The starting design is a 92-residue minibinder that lays three helices against a helical stretch of its target, a MerR family transcriptional regulator from Ruminococcus.

Target sequence: MYSVKNLPAEVNSLREVHGCGYEVKDVLTLLSNMMAELKALEECWQLKSWNKEFTKPEPYRKTRLRAARMNGYNAEDVQKLLKDLDDKITQMRLKLDVERDKKNWNQEWQTNG

Starting binder sequence: MSMFSSRSRSEIFRALERFISRLVREYFASSDPERRRRLLRMVGALALLQDYLEAGDREAFNKVVDLIKRDPSLKHPIMYEFLRILNKLRRR

The two are predicted to dock like this:
């Protein structure tokens, strides 16, 4: 069970619904997995800013979302939030890959010159 | 060739942004790991050019351009078009 202090602020965008939508527990679990990857990616970005080596985290575990029997979150709201977060994760992963390749290019031309 | 002006630098930077964006679109559209790796190398090279352009390091910029021209793994219509546009902007 999540306490109010431990809930990600992102849940504030989700309308609570009854008898429909996605099961609240499943949404919170998946959101927690995605936020853990975002946090790990932010830490990788910090290491890069200090010119330190980094290893990207594994992609978040995509757990299932069941239809809610009683307490749910609005499905459209969930889909929008999860897409926005997945896009952010994808862009951060790309950004880190680009930085690695920039570093490799920088080493290559300096060695060859 | 040296950078001629603040206007020229801005035009080159915007061109780099456009070509990077096109390469990134192809990266996400591709399912081939080898093609994705090559596209990422192209994006990295152009992103490094942006960094050197902003730093005003003309020698490093030019050396990276030369490496791009010589590296067969970077053969791509988008990269050829970028190099043509770059030559046009630098002649100014």
């Amino acid at each position: 069970m999540y306490s109010v202090k431990n809930l990600p602020a992102e849940v504030n965008s989700l309308r609570e619904v009854h008898g429909c939508g996605y099961e609240v527990k499943d949404v919170l679990t998946l959101l927690s997995n995605m936020m853990a990857e975002l946090k790990a990616l932010e830490e990788c970005w910090q290491l890069k800013s200090w010119n330190k080596e980094f290893t990207k985290p594994e992609p978040y575990r995509k757990t299932r979302l069941r239809a809610a029997r009683m307490n749910g979150y609005n499905a459209e709201d969930v889909q929008k939030l999860l897409k926005d977060l997945d896009d952010k994760i994808t862009q951060m992963r790309l950004k880190l890959d680009v930085e690695r390749d920039k570093k490799n290019w920088n080493q290559e031309w300096q060695t060859n010159g | 060739m040296s950078m001629f002006s603040s206007r020229s630098r801005s035009e080159i930077f915007r061109a780099l942004e456009r070509f990077i964006s096109r390469l990134v679109r192809e990266y996400f559209a591709s399912s081939d790991p080898e093609r994705r790796r090559r596209l990422l190398r192209m994006v990295g090279a152009l992103a490094l050019l942006q960094d050197y352009l902003e730093a005003g390091d003309r020698e490093a910029f030019n050396k990276v351009v030369d490496l791009i021209k010589r590296d067969p793994s970077l053969k791509h219509p988008i990269m050829y078009e970028f190099l043509r546009i770059l030559n046009k902007l630098r002649r100014r």

On the binder's first helix, V24, Y27 and F28 gather around target L94. The second helix follows the target from D97 to W109, with binder D51 forming a salt bridge to target K102. The third helix and the loop after it cover the target's tryptophans W105 and W109. All structures here are computed, so every effect on binding is a prediction rather than a measurement. Swaps are made in the binder, and each round starts from the template, the best design so far.

Round 1 swaps A to G at positions 45 and 60, and predicted affinity rises. A45 in the second helix rests on target W105, and A60 in the third on W109, whereas the glycines hardly reach either ring. Binder I68 now meets W105 and E59 meets W109, while D71 is no longer close to the like-charged target E108. Removing the methyl groups may let the tryptophans settle closer. Both swaps enter the template.

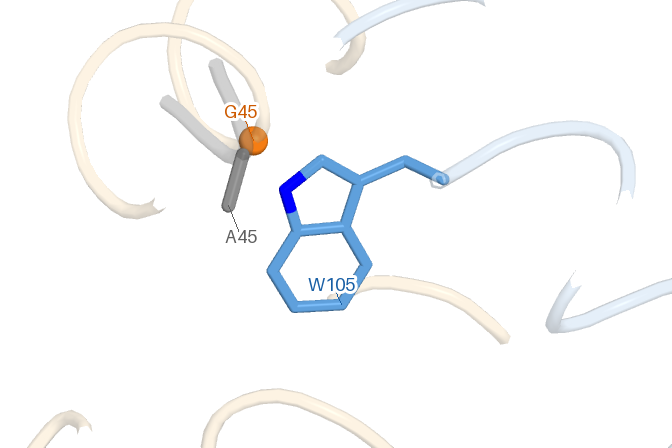
A to G at position 45 beside target W105, with the old side chain in gray, the new in orange and the target in blue. Only one of the repeated predictions is pictured each time, with dashes for its possible hydrogen bonds; the text follows the consensus of the predictions, so the two can differ.

Round 2 combines G to F at position 45, Y to F at position 52 and L to V at position 67. Predicted affinity falls sharply, and the binder cannot be placed reliably. F52 lacks the hydroxyl of a tyrosine that hydrogen-bonds to target N106 and W109. The ring at 45 might also crowd W105, and valine may fall short of the surface that L67 covers.

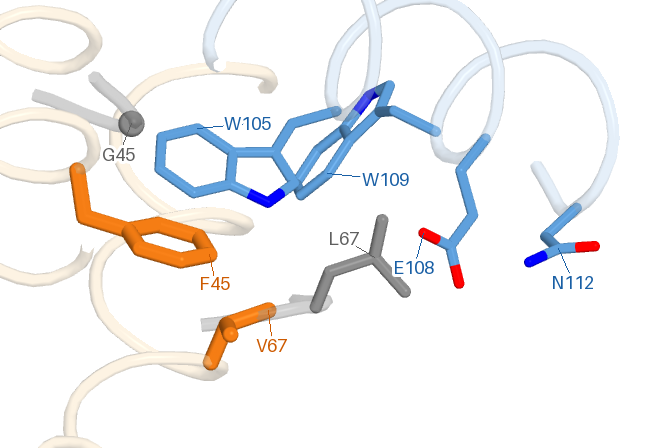
L to V at position 67 and G to F at position 45, with target W105, E108, W109 and N112.

In round 3, L to T at position 40, D to E at position 51 and K to D at position 75 are together predicted to boost binding. T40, in the second helix, keeps leucine's contact with target D97 and adds a hydrogen bond to D101, so a small hydroxyl plausibly suits this acidic patch. The backbone of binder R41 also bonds to D101. E51 preserves the salt bridge to K102, and loop position 75 has no lasting contact before or after. All three swaps are carried forward.

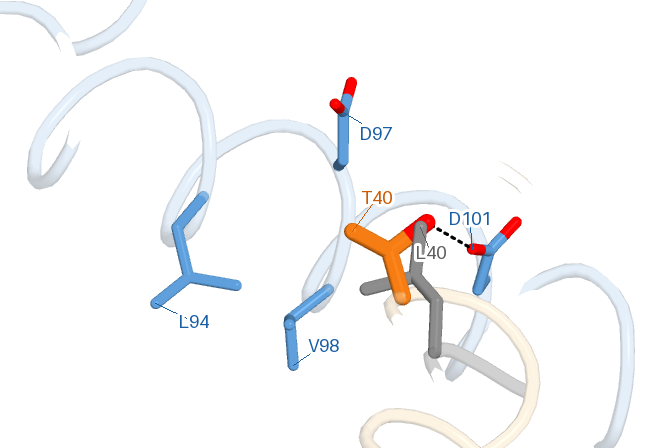
L to T at position 40, with target L94, D97, V98 and D101.

Round 4 swaps L to W at position 48, I to M at position 68 and L to I at position 74, and is far inferior by the score. All three original residues touch target W105, and L48 also touches N106. No dependable complex emerges, so crowding by the new tryptophan is only a possible cause.

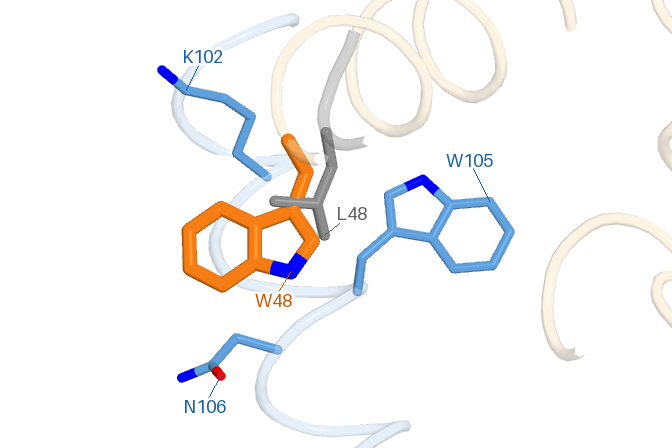
L to W at position 48, with target K102, W105 and N106.

Round 5 brings Y to L at position 27, K to I at position 63 and L to M at position 74, a set predicted to be very harmful. I63 and M74 retain their contacts with the target tryptophans. L27, however, only grazes L94, where tyrosine lies across both T90 and L94. The smaller side chain may explain part of the decline, although binder T40 also loses its hydrogen bond, and E59 and V64 leave target W109.

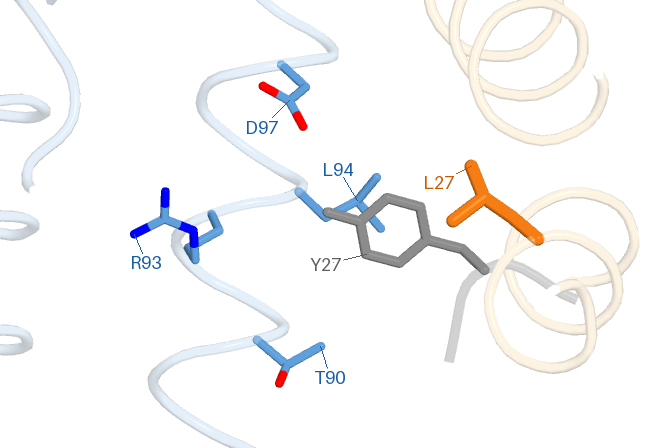
Y to L at position 27, with target T90, R93, L94 and D97.

With R to L at position 37, A to L at position 47 and L to Y at position 67 in round 6, predicted affinity falls steeply. In the template, R37 skims target D101, A47 sits against K102, and L67 spans W105, E108 and W109. The larger residues at 47 and 67 may not fit, but the variant's placement is too uncertain to tell.

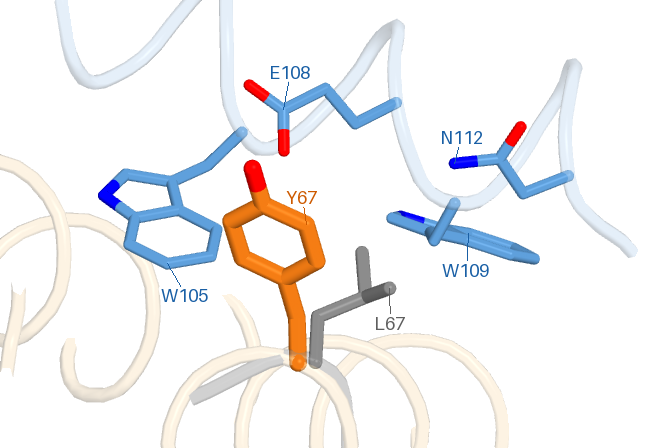
L to Y at position 67, overlaid on the template's pose, with target W105, E108, W109 and N112.

Round 7 pairs G to M at position 45 with L to A at position 67, and predicted affinity is essentially unchanged. M45 lies against target W105, while A67 keeps W105 but gives up E108 and W109. Binder T40 and R41 lose their hydrogen bonds as T40 gains contact with target L94 and V98. Added bulk at one position may offset its removal at the other, and position 45 evidently need not always be tiny. The template stays as it is.

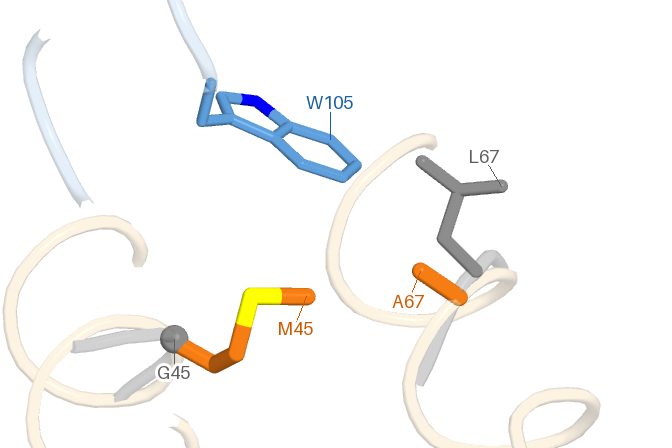
L to A at position 67 and G to M at position 45 beside target W105, with the old binder overlaid on the new pose.

Round 8 swaps F to I at position 28, Y to K at position 52 and I to W at position 68, and is predicted to diminish binding. I28 keeps target Q91 but loses T90. K52 bonds to N106 and touches W109 without bonding to it, and W68 stays on W105. Reduced cover from the first helix may contribute, as may the loss of the bond between binder T40 and target D101.

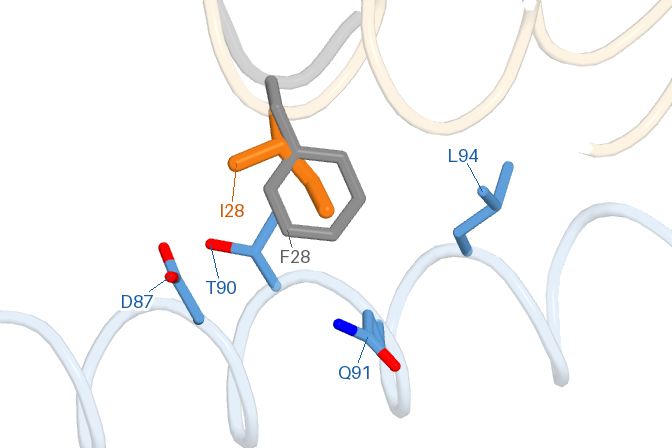
F to I at position 28, with target D87, T90, Q91 and L94.

In round 9, A to P at position 47, E to R at position 51 and D to N at position 71 prove far inferior by the score. The model yields no trustworthy arrangement, but chemistry suggests trouble around target K102, which both A47 and E51 contact. Arginine replaces the lysine's salt-bridge partner with a like charge, and proline tends to disrupt a helix.

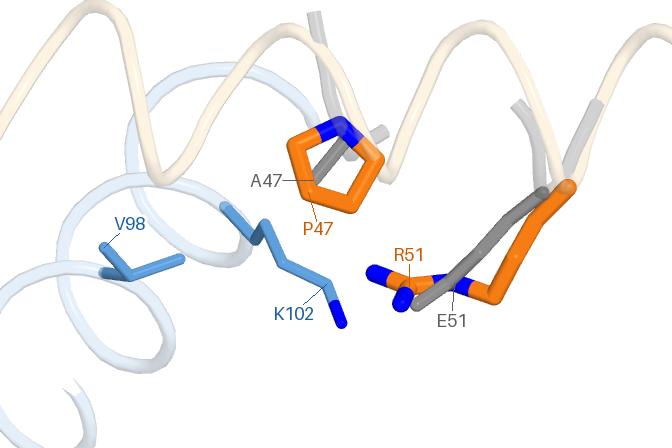
E to R at position 51 and A to P at position 47, overlaid on the template's pose, with target V98 and K102.

Round 10 introduces F to L at position 28, Y to Q at position 52 and L to W at position 67. Predicted affinity falls. L28 holds target T90 and Q91 and adds D87, but Q52 loses tyrosine's hydrogen bonds, and W67, despite its size, touches only W105. Binder T40 and R41 lose their hydrogen bonds too. These losses appear to outweigh the new packing.

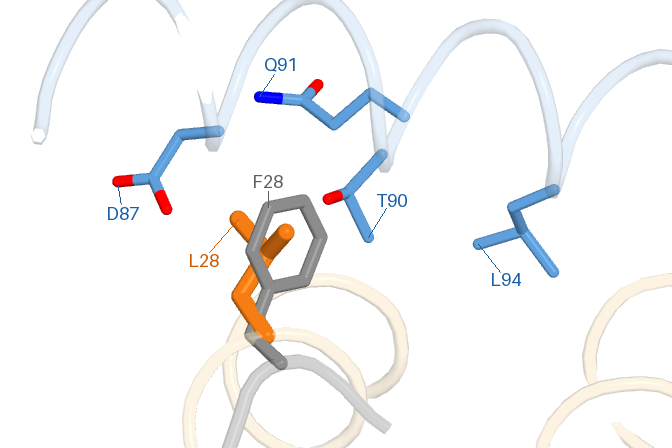
F to L at position 28, with target D87, T90, Q91 and L94.

The swaps of round 11, F to D at position 28, E to R at position 59 and L to M at position 67, are predicted to diminish binding greatly. R59 and M67 keep the same target partners as their predecessors. D28 trades aromatic packing against T90 and Q91 for a hydrogen bond to Q91, and binder T40 loses its bond to D101. Lost nonpolar surface at 28 is a reasonable suspect, though its effect is not isolated.

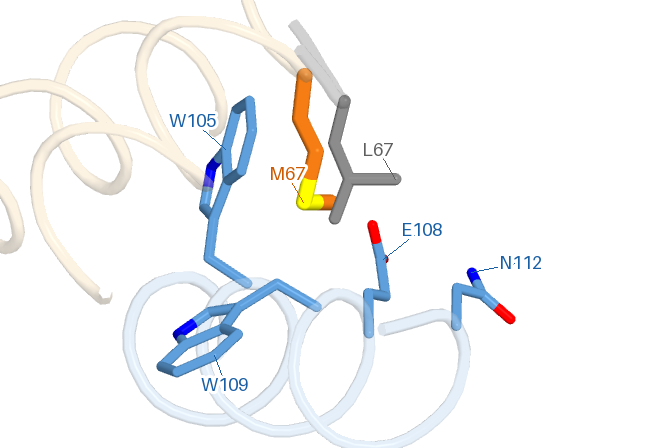
L to M at position 67, with target W105, E108, W109 and N112.

Round 12 swaps Y to K at position 27, F to N at position 28 and L to Y at position 67, and predicted affinity falls a long way. The rings that cover target T90, Q91 and L94 give way to polar side chains, while a bulkier residue faces the tryptophans. Both ends of the interface may suffer, although there is no reliable structure to inspect.

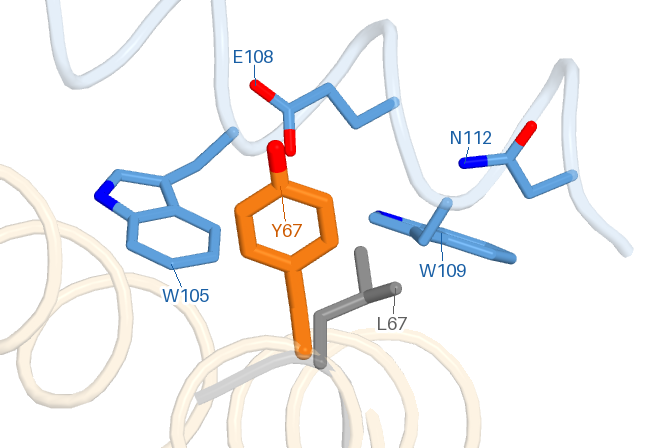
L to Y at position 67, superimposed on the template's pose, near target W105, E108, W109 and N112.

Round 13, with R to F at position 41, Y to N at position 52 and E to Y at position 59, is predicted to be strongly harmful. How this variant sits is unresolved. Phenylalanine cannot reproduce the salt bridge from binder R41 to target E108, asparagine may be too short to reach N106 and W109, and Y59 adds bulk where glutamate meets W109.

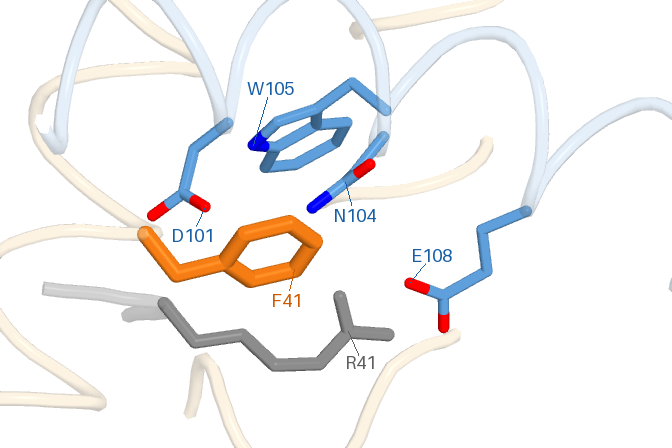
R to F at position 41, with target D101, N104, W105 and E108.

In round 14, R to S at position 36 and G to E at position 44 leave the design far inferior by the score. R36 only brushes target T90, whereas G44 lies just at the reach of V98, D101, K102 and W105. Glycine probably lets the helices approach closely, and glutamate would put bulk and negative charge beside D101. Without a credible model of the complex, this remains an inference.

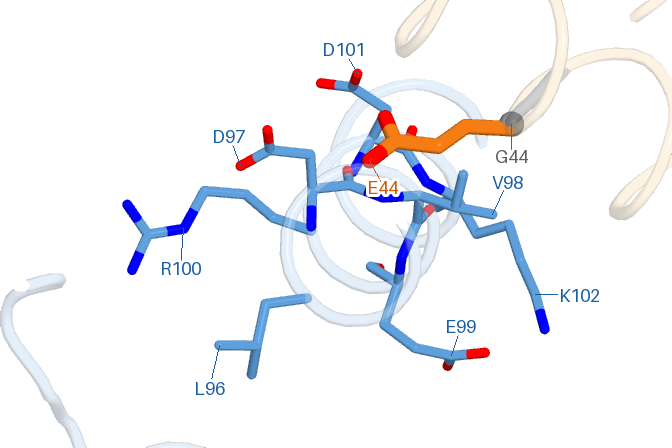
G to E at position 44, overlaid on the template's pose, with target residues including D97, V98, D101 and K102.

Round 15 swaps V to I at position 43, Y to R at position 52 and I to L at position 68, and is predicted to be helpful. I43 stays on target V98 and L68 on W105. R52 gives up tyrosine's hydrogen bonds and lies against W109, a common pairing for arginine and an aromatic ring. Binder T40, R41 and E51 gain packing on V98, D101 and K102, respectively. A snugger second helix may outweigh the losses, which include R41's salt bridge to E108. The three swaps join the template.

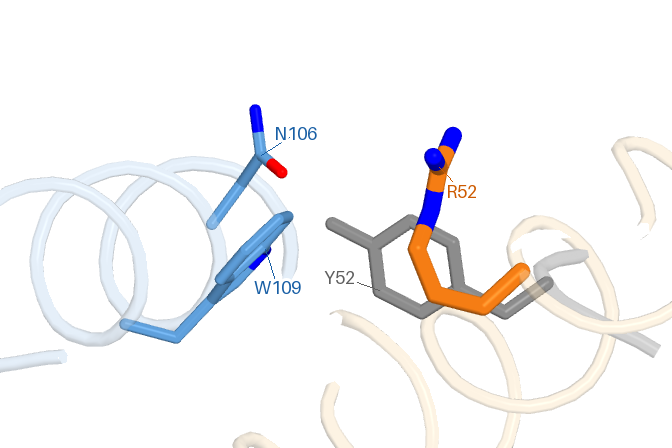
Y to R at position 52, with target N106 and W109.

Round 16 makes the swaps Y to R at position 27 and L to R at position 68, and predicted affinity falls heavily. Y27 covers target T90 and L94, and L68 rests against W105. Burying charge at these largely nonpolar contacts is probably costly, though the variant has no well-defined position on the target.

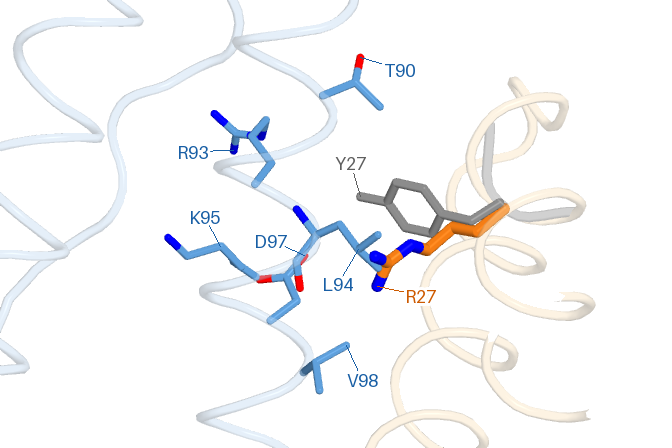
Y to R at position 27, overlaid on the template's pose, with target residues including T90, R93 and L94.

Round 17 combines T to N at position 40, G to E at position 45 and D to E at position 57, and is far inferior by the score. The binding geometry is again uncertain. Asparagine may not reproduce threonine's fit against target D97, V98 and D101, and E45 brings a charge beside W105, where round 7 accommodates a neutral methionine. Loop residue D57 has only a glancing contact with W109 to lose.

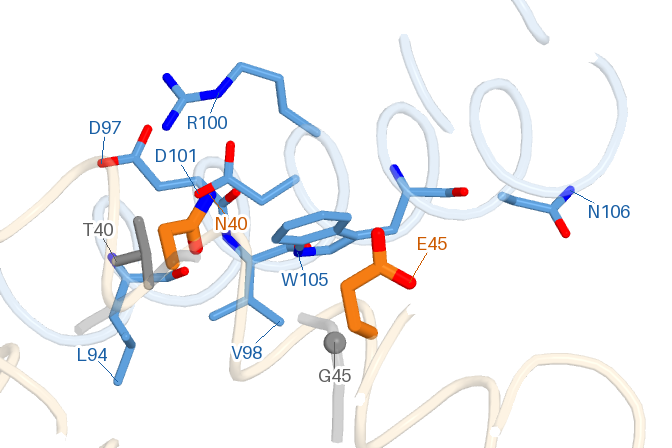
T to N at position 40 and G to E at position 45, overlaid on the template's pose, with target residues including D97, V98, D101 and W105.

The best design overall is that of round 15, which also carries the swaps from rounds 1 and 3. It is far superior to the start by the score, and its interface is modeled with confidence.

Final binder sequence: MSMFSSRSRSEIFRALERFISRLVREYFASSDPERRRRLTRMIGGLALLQERLEAGDREGFNKVVDLLKRDPSLDHPIMYEFLRILNKLRRR

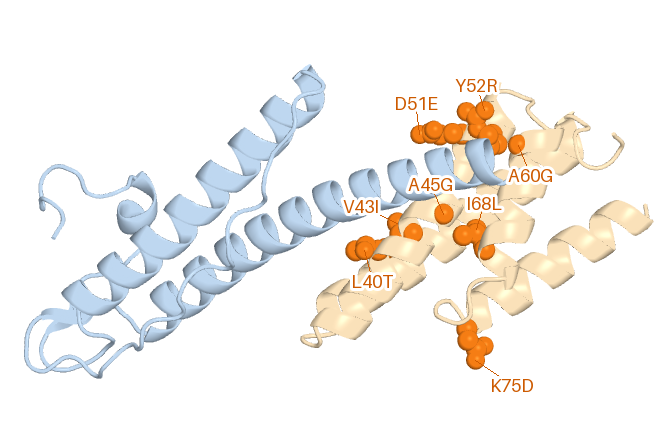
The whole final complex, with the target in pale blue, the binder in pale orange and side chains that differ from the start as orange spheres.

The predictions favor a binder that covers both ends of the target site and matches the charged residues between them, although swaps made in groups leave each individual preference tentative. At one end, V24 and the aromatic Y27 and F28 cover the patch around target T90, Q91 and L94. In the middle, T40 and the backbone of R41 hydrogen-bond to target D101, the aliphatic I43 meets V98, and an acid at position 51 pairs with K102. At the other end, the aliphatic L48, V64, L67, L68 and L74 surround target W105 and W109, helped by the long side chains of R41, R52 and K63.

The predictions also favor leaving room, with glycine at binder positions 44, 45 and 60, although methionine at 45 is predicted to be harmless when paired with alanine at 67. They weigh against removing the rings at 27 and 28, placing aromatics at 48 or 67, introducing charge at 44, 45 or 68, and combining proline at 47 with a positive charge opposite target K102.